Reshaping a nanobody against a DUF4440 protein

The surface this nanobody came to cover in the models was made of a loop, a stretch of helix and a run of strand. It belonged to a DUF4440 domain-containing protein from Pseudomonadota, possibly one domain of a longer chain. Every structure and binding effect described here was computed, and none was measured.

Target sequence: MATSIHGNQTMNETDEVLAVAGRRATAMMAADVEGVALLLDERCVYTHSSGLTDTKESYIAALRKQAYIYHAVETVAVEHAVIIGHLVILNSVMRVSMTVKATGTSVDRKIKVTEMWVRDQEGPGWKLLISHSTNLA

Starting nanobody: QVQLVESGGGLVRPGGSLRLSCAASGSISGLNIVGWYRQAPGKQRELVARIIYETLAQYADSVKGRFTISRDNAKNAVYLQMNSLKPEDTAVYYCNARNVYDPKLNYWGQGTQVTVSS

The two are predicted to dock like this:
Amino acid sequence: MATSIHGNQTMNETDEVLAVAGRRATAMMAADVEGVALLLDERCVYTHSSGLTDTKESYIAALRKQAYIYHAVETVAVEHAVIIGHLVILNSVMRVSMTVKATGTSVDRKIKVTEMWVRDQEGPGWKLLISHSTNLA
Amino acid sequence: QVQLVESGGGLVRPGGSLRLSCAASGSISGLNIVGWYRQAPGKQRELVARIIYETLAQYADSVKGRFTISRDNAKNAVYLQMNSLKPEDTAVYYCNARNVYDPKLNYWGQGTQVTVSS
């Protein structure tokens, strides 16, 4: 059967990417490292608000090695969404709350994040290609 | 449980304006997508305009530049200002408020008729 008019009316590239971004946040809060890995493009470049830049491999390795406890990874606002061909670019304000297990240090901050999501070539899904975060004052 | 009630529909001449209102029975602040859909007789319901996470507005190509969506969380209300109305805008207009992550948090109004005719 052709796709349902009701299902397809609520599904578009922005909705799909917002949902995938939410699944990544949920996986981070659940410490589901493999769930995070499935949502990253092999070419992923991940720049943290500290200025540290990871590849997919080094980011996932850091997640496996670090005893971070994520309490919140939440979208506060989506300020821009730009669709260019097979890319969706989100510019959002997010709240991140976490505890570094080894030191007991807590972090709770708002960040501005630009994410570039690319359409998965092997299916209808999306993979994170670029994440770039800046601290907010 | 949130209930949505639309108002402001009616009959208007081409080129005219209408302002639709959607009143919510409770807080919509946790509903991160709010919007307006429309359905003409014999056609599929289609997105007209929506606000994502209170800041990003999106519009169907057919209404860009003519319609403006807005949201007032203090009043638990969503609005659609419709200018330069055309006969093609004739439809039942539905308010929707939902959460993108939890499909159980998806609420629809009963609709309000908009008729654009000479």

Residues are numbered sequentially along each chain, not by an antibody scheme. Every replacement was made in the nanobody, and each mutant was compared with the baseline, the best design so far. The first baseline was the starting nanobody, which had no reliable placement on the target.

1. Where arginine 50 went to leucine, isoleucine 52 to proline and tyrosine 53 to arginine in CDR2, along with tyrosine 101 to tryptophan in CDR3, predicted affinity slipped. Neither design docked convincingly, so no contacts could explain the difference.

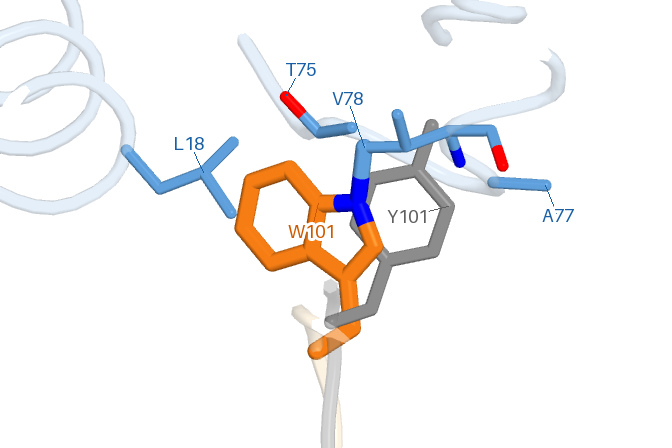
Tyrosine 101 to tryptophan near the target's Leu18, Thr75, Ala77 and Val78, with the old binder overlaid on the new pose (old side chain gray, new orange, target blue). Each close-up shows one of several predicted models, with close polar atoms joined by dashes; the text goes by what most predictions agree on, which may be fewer bonds.

2. Per the model, leucine 56 to arginine in CDR2 with tyrosine 101 to arginine probably impaired recognition of the target. Two hydrophobic side chains became positively charged, but the placement stayed uncertain and the cause unclear.

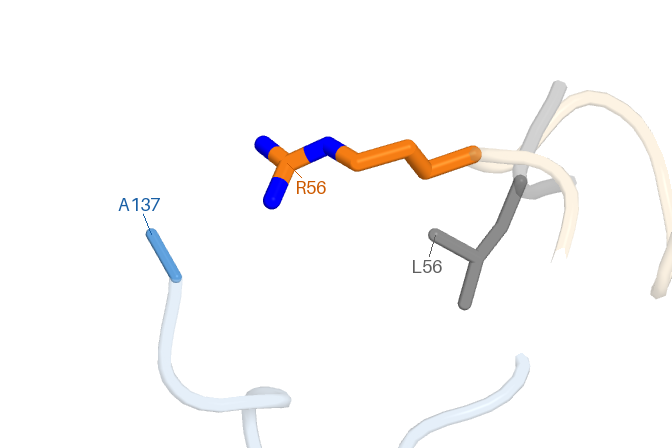
Leucine 56 to arginine near the target's Ala137, with the old binder overlaid on the new pose.

3. The predicted affinity of the mutant combining threonine 55 to arginine in CDR2 with tyrosine 101 to serine came out ahead of the baseline. A credible pose now appeared. The nanobody's Arg55 lay against Ala77 and Glu79 on the target's strand, forming a salt bridge with the glutamate, while Ser101 grazed the target's Gly22. The charge pair was a plausible anchor, although removing the tyrosine may also have helped. Both replacements were carried forward.

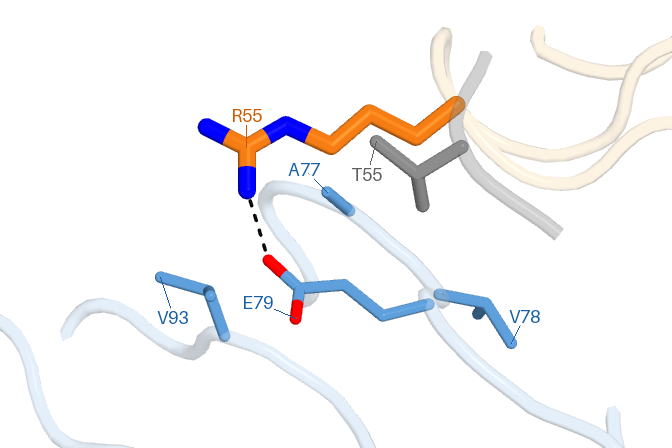
Threonine 55 to arginine, with the target's Ala77, Val78 and Glu79.

4. With arginine 55 to tyrosine and alanine 57 to leucine, both in CDR2, predicted affinity fell steeply. The pose became unreliable. Tyrosine had no charge to offer the target's Glu79, and leucine added bulk where Ala57 had made backbone hydrogen bonds to the target's Met1 and Thr3. Either could have been responsible.

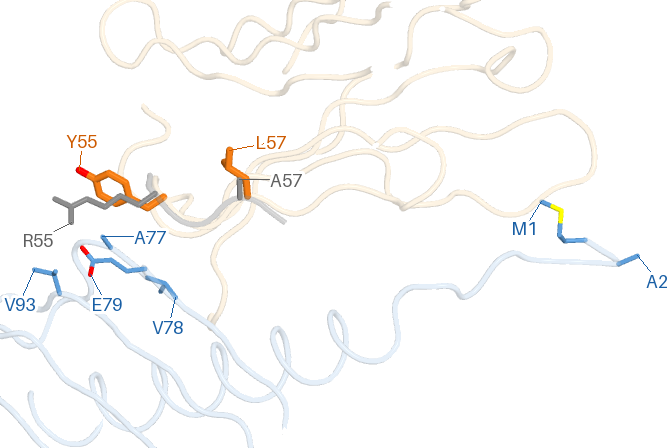
Arginine 55 to tyrosine and alanine 57 to leucine, with the target's Met1, Ala77 and Glu79.

5. According to the model, tyrosine 53 to leucine with arginine 55 to tyrosine probably did severe harm to recognition. The nanobody's Tyr53 had rested on the target's Thr75, Ala77 and Val78. Giving up that broad ring and the Glu79 salt bridge together may have left too little to hold CDR2 on the strand, and no dependable pose remained.

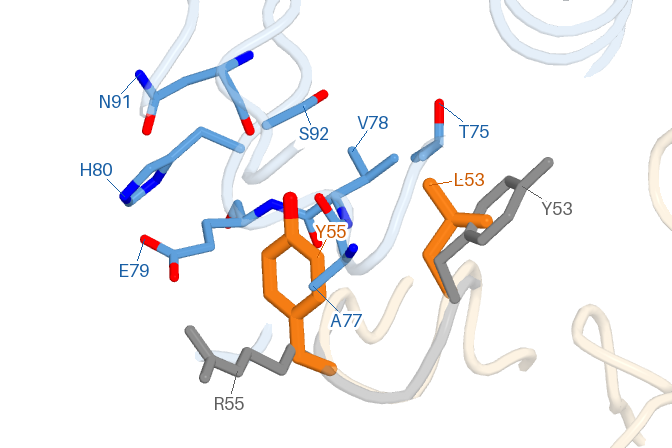
Tyrosine 53 to leucine and arginine 55 to tyrosine, overlaid on the earlier pose beside the target's Thr75, Ala77 and Glu79.

6. The mutant with tyrosine 53 to arginine and leucine 56 to isoleucine came out far behind in computed affinity. Leu56 had made a backbone hydrogen bond with the target's Val78 and nestled against Val78, His80 and Ala81. Isoleucine branches nearer the backbone and may have fitted poorly, while arginine brought charge to a largely nonpolar patch. The docking was no longer trustworthy, even with Arg55 retained.

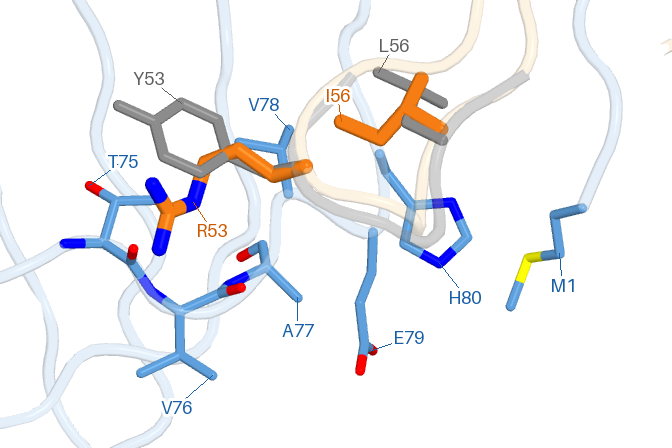
Tyrosine 53 to arginine and leucine 56 to isoleucine, overlaid on the earlier pose beside the target's Thr75, Val78 and His80.

7. Where arginine 55 went to leucine, leucine 56 to tyrosine, alanine 57 to leucine and CDR3's valine 100 to isoleucine, expected affinity dropped sharply. Three consecutive contact residues in CDR2 changed, along with the valine that had leaned on the target's Leu18. Losing the Glu79 salt bridge was one likely reason the pose dissolved, but no replacement could be judged separately.

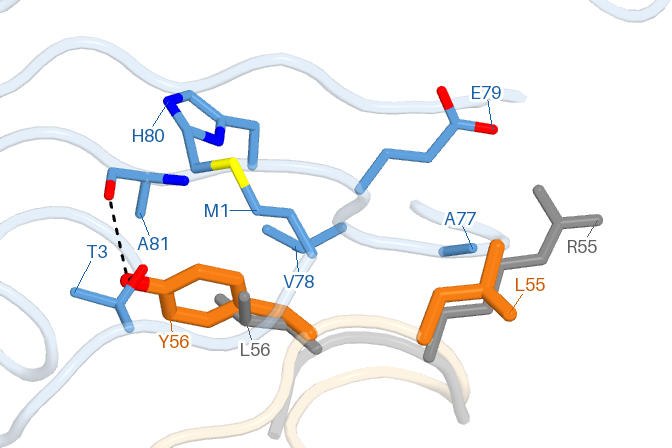
Leucine 56 to tyrosine and arginine 55 to leucine, with the target's Val78, Glu79 and His80.

8. The model suggested that isoleucine 52 to leucine with arginine 98 to leucine in CDR3 impaired recognition. Ile52 had touched the target's Leu18 and Val78, and Arg98 had formed a salt bridge with Asp15 on the target's helix. The mutant had no clear placement. Removing the charge was the bigger chemical change, though the new shape at 52 may have mattered too.

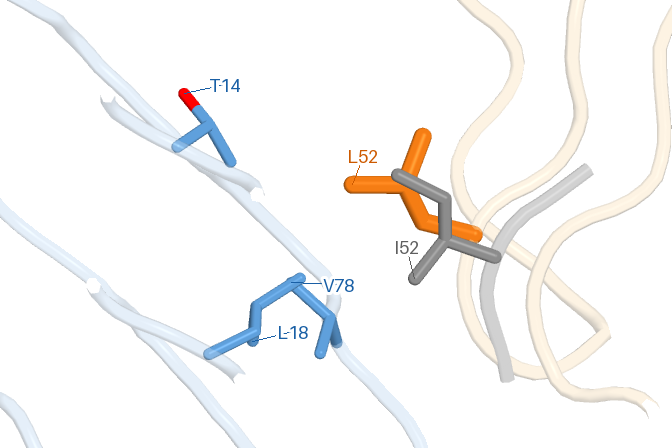
Isoleucine 52 to leucine, with the target's Thr14, Leu18 and Val78.

9. The mutant carrying isoleucine 33 to lysine in CDR1, arginine 50 to isoleucine, tyrosine 53 to isoleucine and leucine 56 to valine trailed far behind in predicted affinity. Ile33 had only brushed the target's Asp15, whereas Arg50 had formed a second salt bridge with it. That partner was gone and both side chains on the strand had shrunk, which together could explain why no firm pose survived.

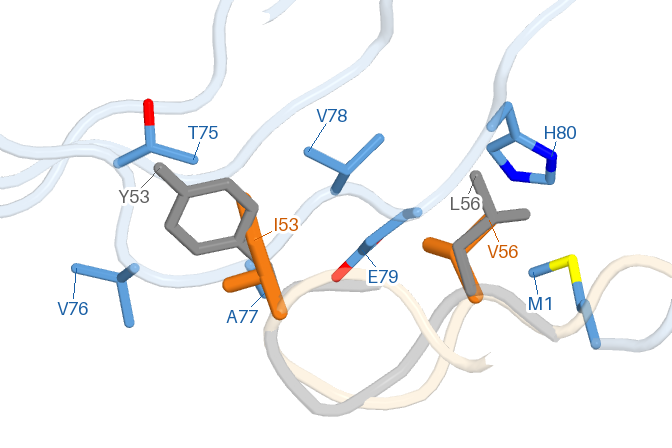
Tyrosine 53 to isoleucine and leucine 56 to valine, overlaid on the earlier pose beside the target's Thr75, Val78 and His80.

10. With tyrosine 53 to phenylalanine and alanine 57 to threonine, predicted affinity climbed. Phe53 kept the ring's contacts with the target's Thr75, Ala77 and Val78, added Leu18, and made a backbone hydrogen bond to Val78. Without the hydroxyl, the ring may have settled better between helix and strand. Thr57 gave up the bonds to the target's Met1 and Thr3, while the nanobody's Val100 gained contact with the target's Ala19. The pair entered the baseline, their separate contributions unknown.

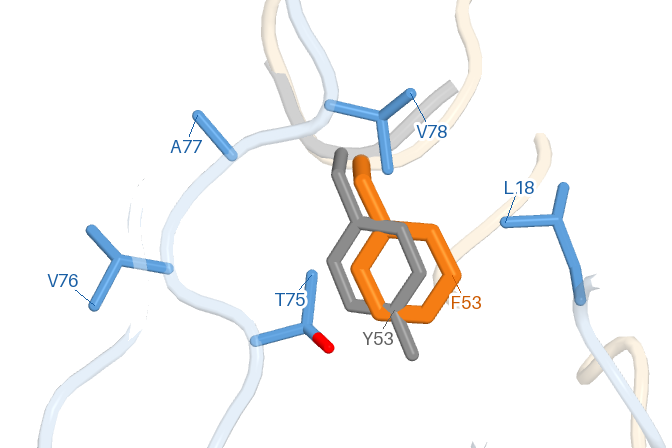
Tyrosine 53 to phenylalanine, with the target's Leu18, Thr75, Ala77 and Val78.

11. Per the model, arginine 50 to tryptophan alone probably crippled recognition. The salt bridge to the target's Asp15 disappeared, and so did any convincing pose. A rigid, neutral ring evidently stood in poorly for the flexible cation, whether through lost charge, crowding or both.

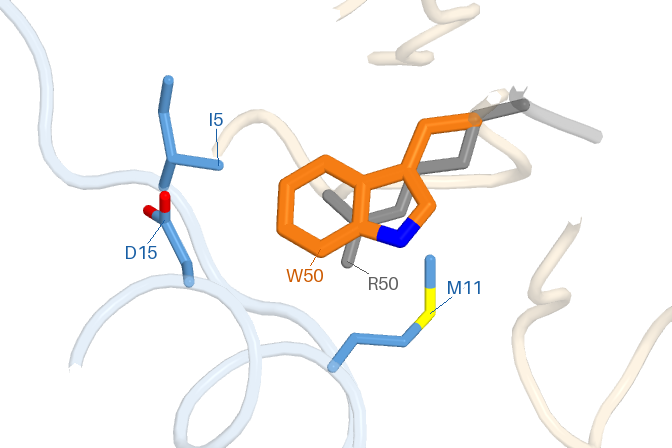
Arginine 50 to tryptophan, with the target's Ile5, Met11 and Asp15.

12. The modelled affinity of the mutant with isoleucine 52 to phenylalanine, arginine 55 to tyrosine, arginine 98 to tyrosine and serine 101 to asparagine came out far behind. The nanobody's Ile52 and Ser101 had made only glancing contacts, but the arginines had paired with the target's Glu79 and Asp15. Removing both salt bridges seemed the likeliest reason the docking became uncertain.

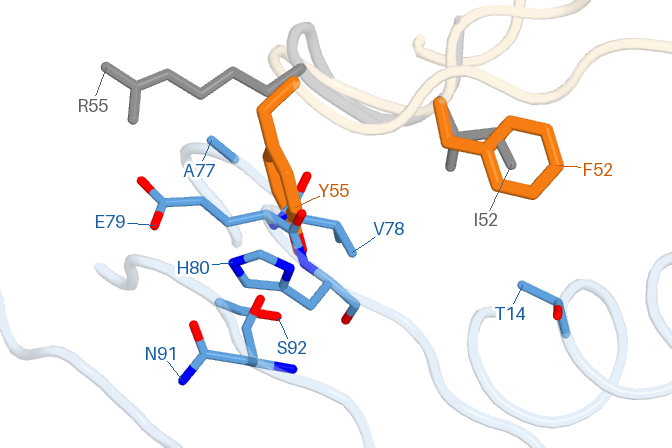
Arginine 55 to tyrosine and isoleucine 52 to phenylalanine, overlaid on the earlier pose beside the target's Thr14, Val78 and Glu79.

13. Where arginine 98 went to lysine, predicted affinity rose. Lys98 preserved the salt bridge with the target's Asp15, unlike the leucine and tyrosine tried there, and the nanobody's Arg50 gained contact with the target's Met11. The slimmer lysine may have let two cations share one aspartate more comfortably. It joined the baseline.

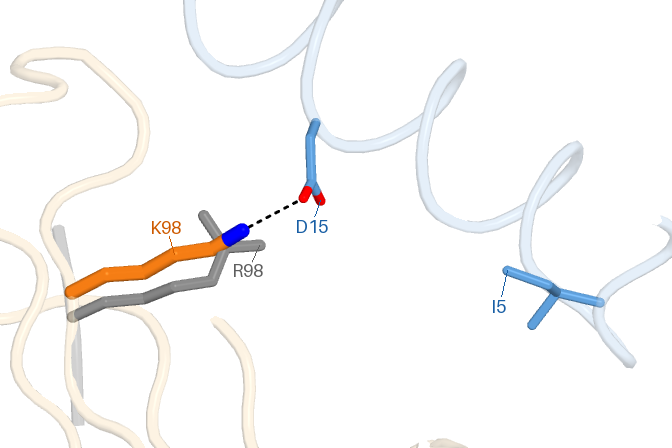
Arginine 98 to lysine, with the target's Ile5 and Asp15.

14. By the model's account, valine 34 to methionine in CDR1, leucine 56 to tyrosine, tyrosine 59 to leucine in CDR2 and serine 101 to tyrosine probably enhanced recognition. Tyr56 kept the backbone bond to the target's Val78, lay on Val78, His80 and Ala81, and added a hydrogen bond to Thr3, which leucine's side chain could not make. Tyr101 covered the target's Ala19 and Gly22, which serine had only skimmed. Leu59 newly grazed the target's Thr3 and Ile5, position 34 still made no lasting contact, and the nanobody's Gln58 gained a hydrogen bond to the target's Thr14. All four were kept, with the credit undivided. Both tyrosines had appeared in weaker designs, so their company apparently mattered.

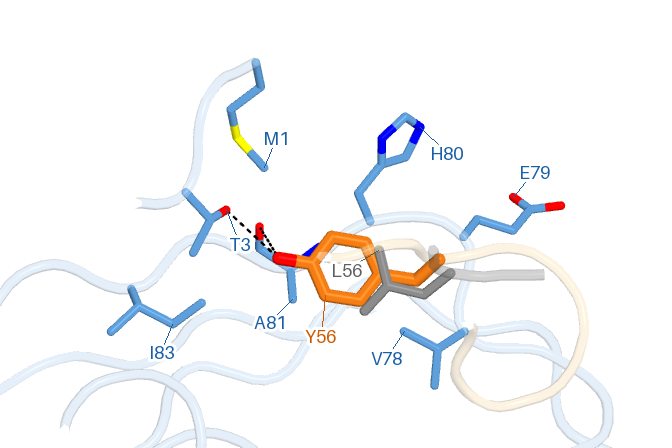
Leucine 56 to tyrosine, with the target's Thr3, Val78, His80 and Ala81.

15. The mutant with tyrosine 56 to glutamine and valine 100 to isoleucine came out far behind in expected affinity. Glutamine could still form hydrogen bonds but lacked a ring to cover the target's Val78, His80 and Ala81. Isoleucine enlarged a side chain already against the target's Asp15 and Leu18. Either might have unsettled the pose, which was no longer credible.

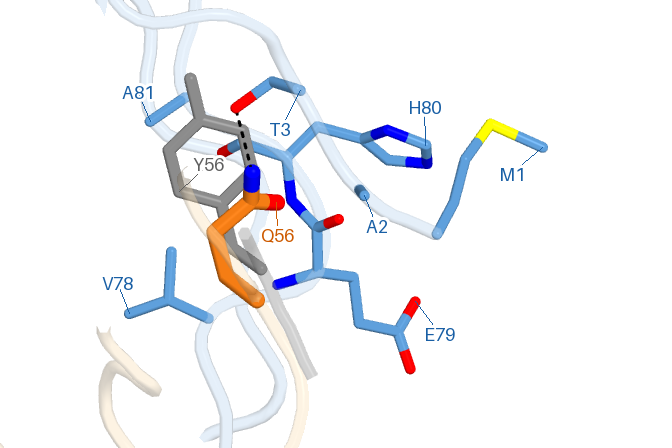
Tyrosine 56 to glutamine, with the target's Thr3, Val78, His80 and Ala81.

16. With leucine 31 to isoleucine in CDR1, predicted affinity was essentially preserved. Neither side chain touched the target consistently, which fitted the lack of effect. The baseline kept its leucine.

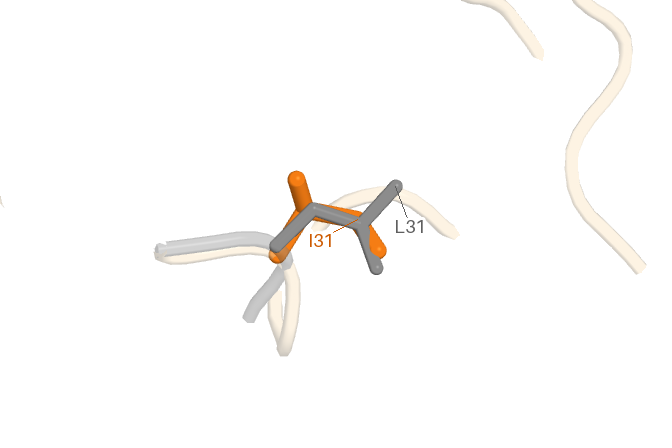
Leucine 31 to isoleucine, with no target residue near enough to draw.

17. Per the model, arginine 55 to threonine probably impaired recognition. The nanobody stayed docked, but the Glu79 salt bridge was lost and Thr55 only brushed the target's Ala77 and Val78. Although the nanobody's Tyr56 picked up contact with Glu79, both it and Phe53 lost their backbone bonds to Val78. This lone replacement suggested that the arginine also held its neighbours against the strand, and it was not adopted.

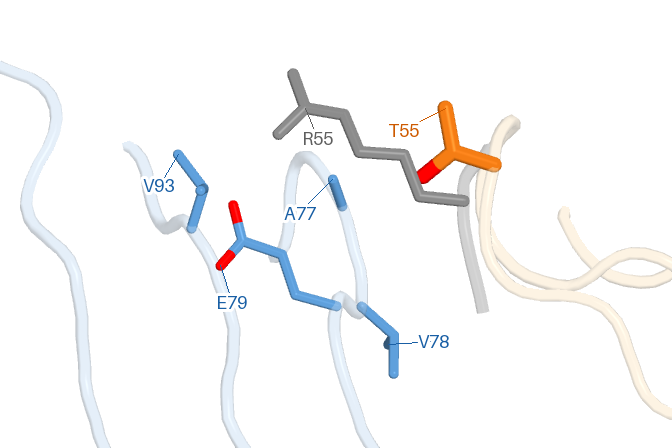
Arginine 55 to threonine, with the target's Ala77, Val78 and Glu79.

The best design was mutant 14, predicted to bind far better than the starting nanobody, with moderate confidence in its modelled interface.

Final nanobody: QVQLVESGGGLVRPGGSLRLSCAASGSISGLNIMGWYRQAPGKQRELVARIIFERYTQLADSVKGRFTISRDNAKNAVYLQMNSLKPEDTAVYYCNAKNVYDPKLNYWGQGTQVTVSS

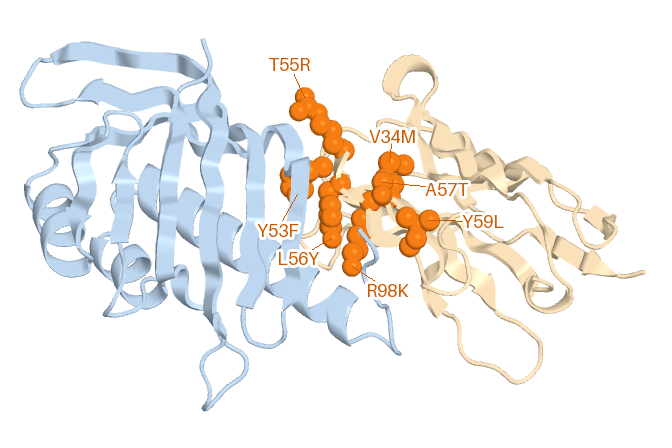
The final complex, with the target pale blue, the nanobody pale orange and side chains that differ from the start as orange spheres.

The predictions favored positive charges facing two acidic target residues: Arg55 for Glu79, and Arg50 with Lys98 for Asp15. They also favored aromatic rings along the strand, with Phe53 spanning the target's Leu18 and Val78, Tyr56 reaching His80, Ala81 and Thr3, and both making backbone bonds to Val78. The nanobody's Val100 and Tyr101 covered the helix. Its Gln58 and Asp61 made hydrogen bonds to the target's Thr14 and Ser4, and its framework Tyr37 and Leu47 rested on the target's Met11, though these four were never varied.

The clearest things to avoid were tryptophan at nanobody position 50 and threonine at 55, each tested alone. Mutants with a neutral residue at 98, a non-aromatic one at 53, leucine at 57 or isoleucine at 100 also fared worse, always alongside other replacements. Above all, the predictions favored keeping all three salt bridges and fitting hydrophobic side chains around them.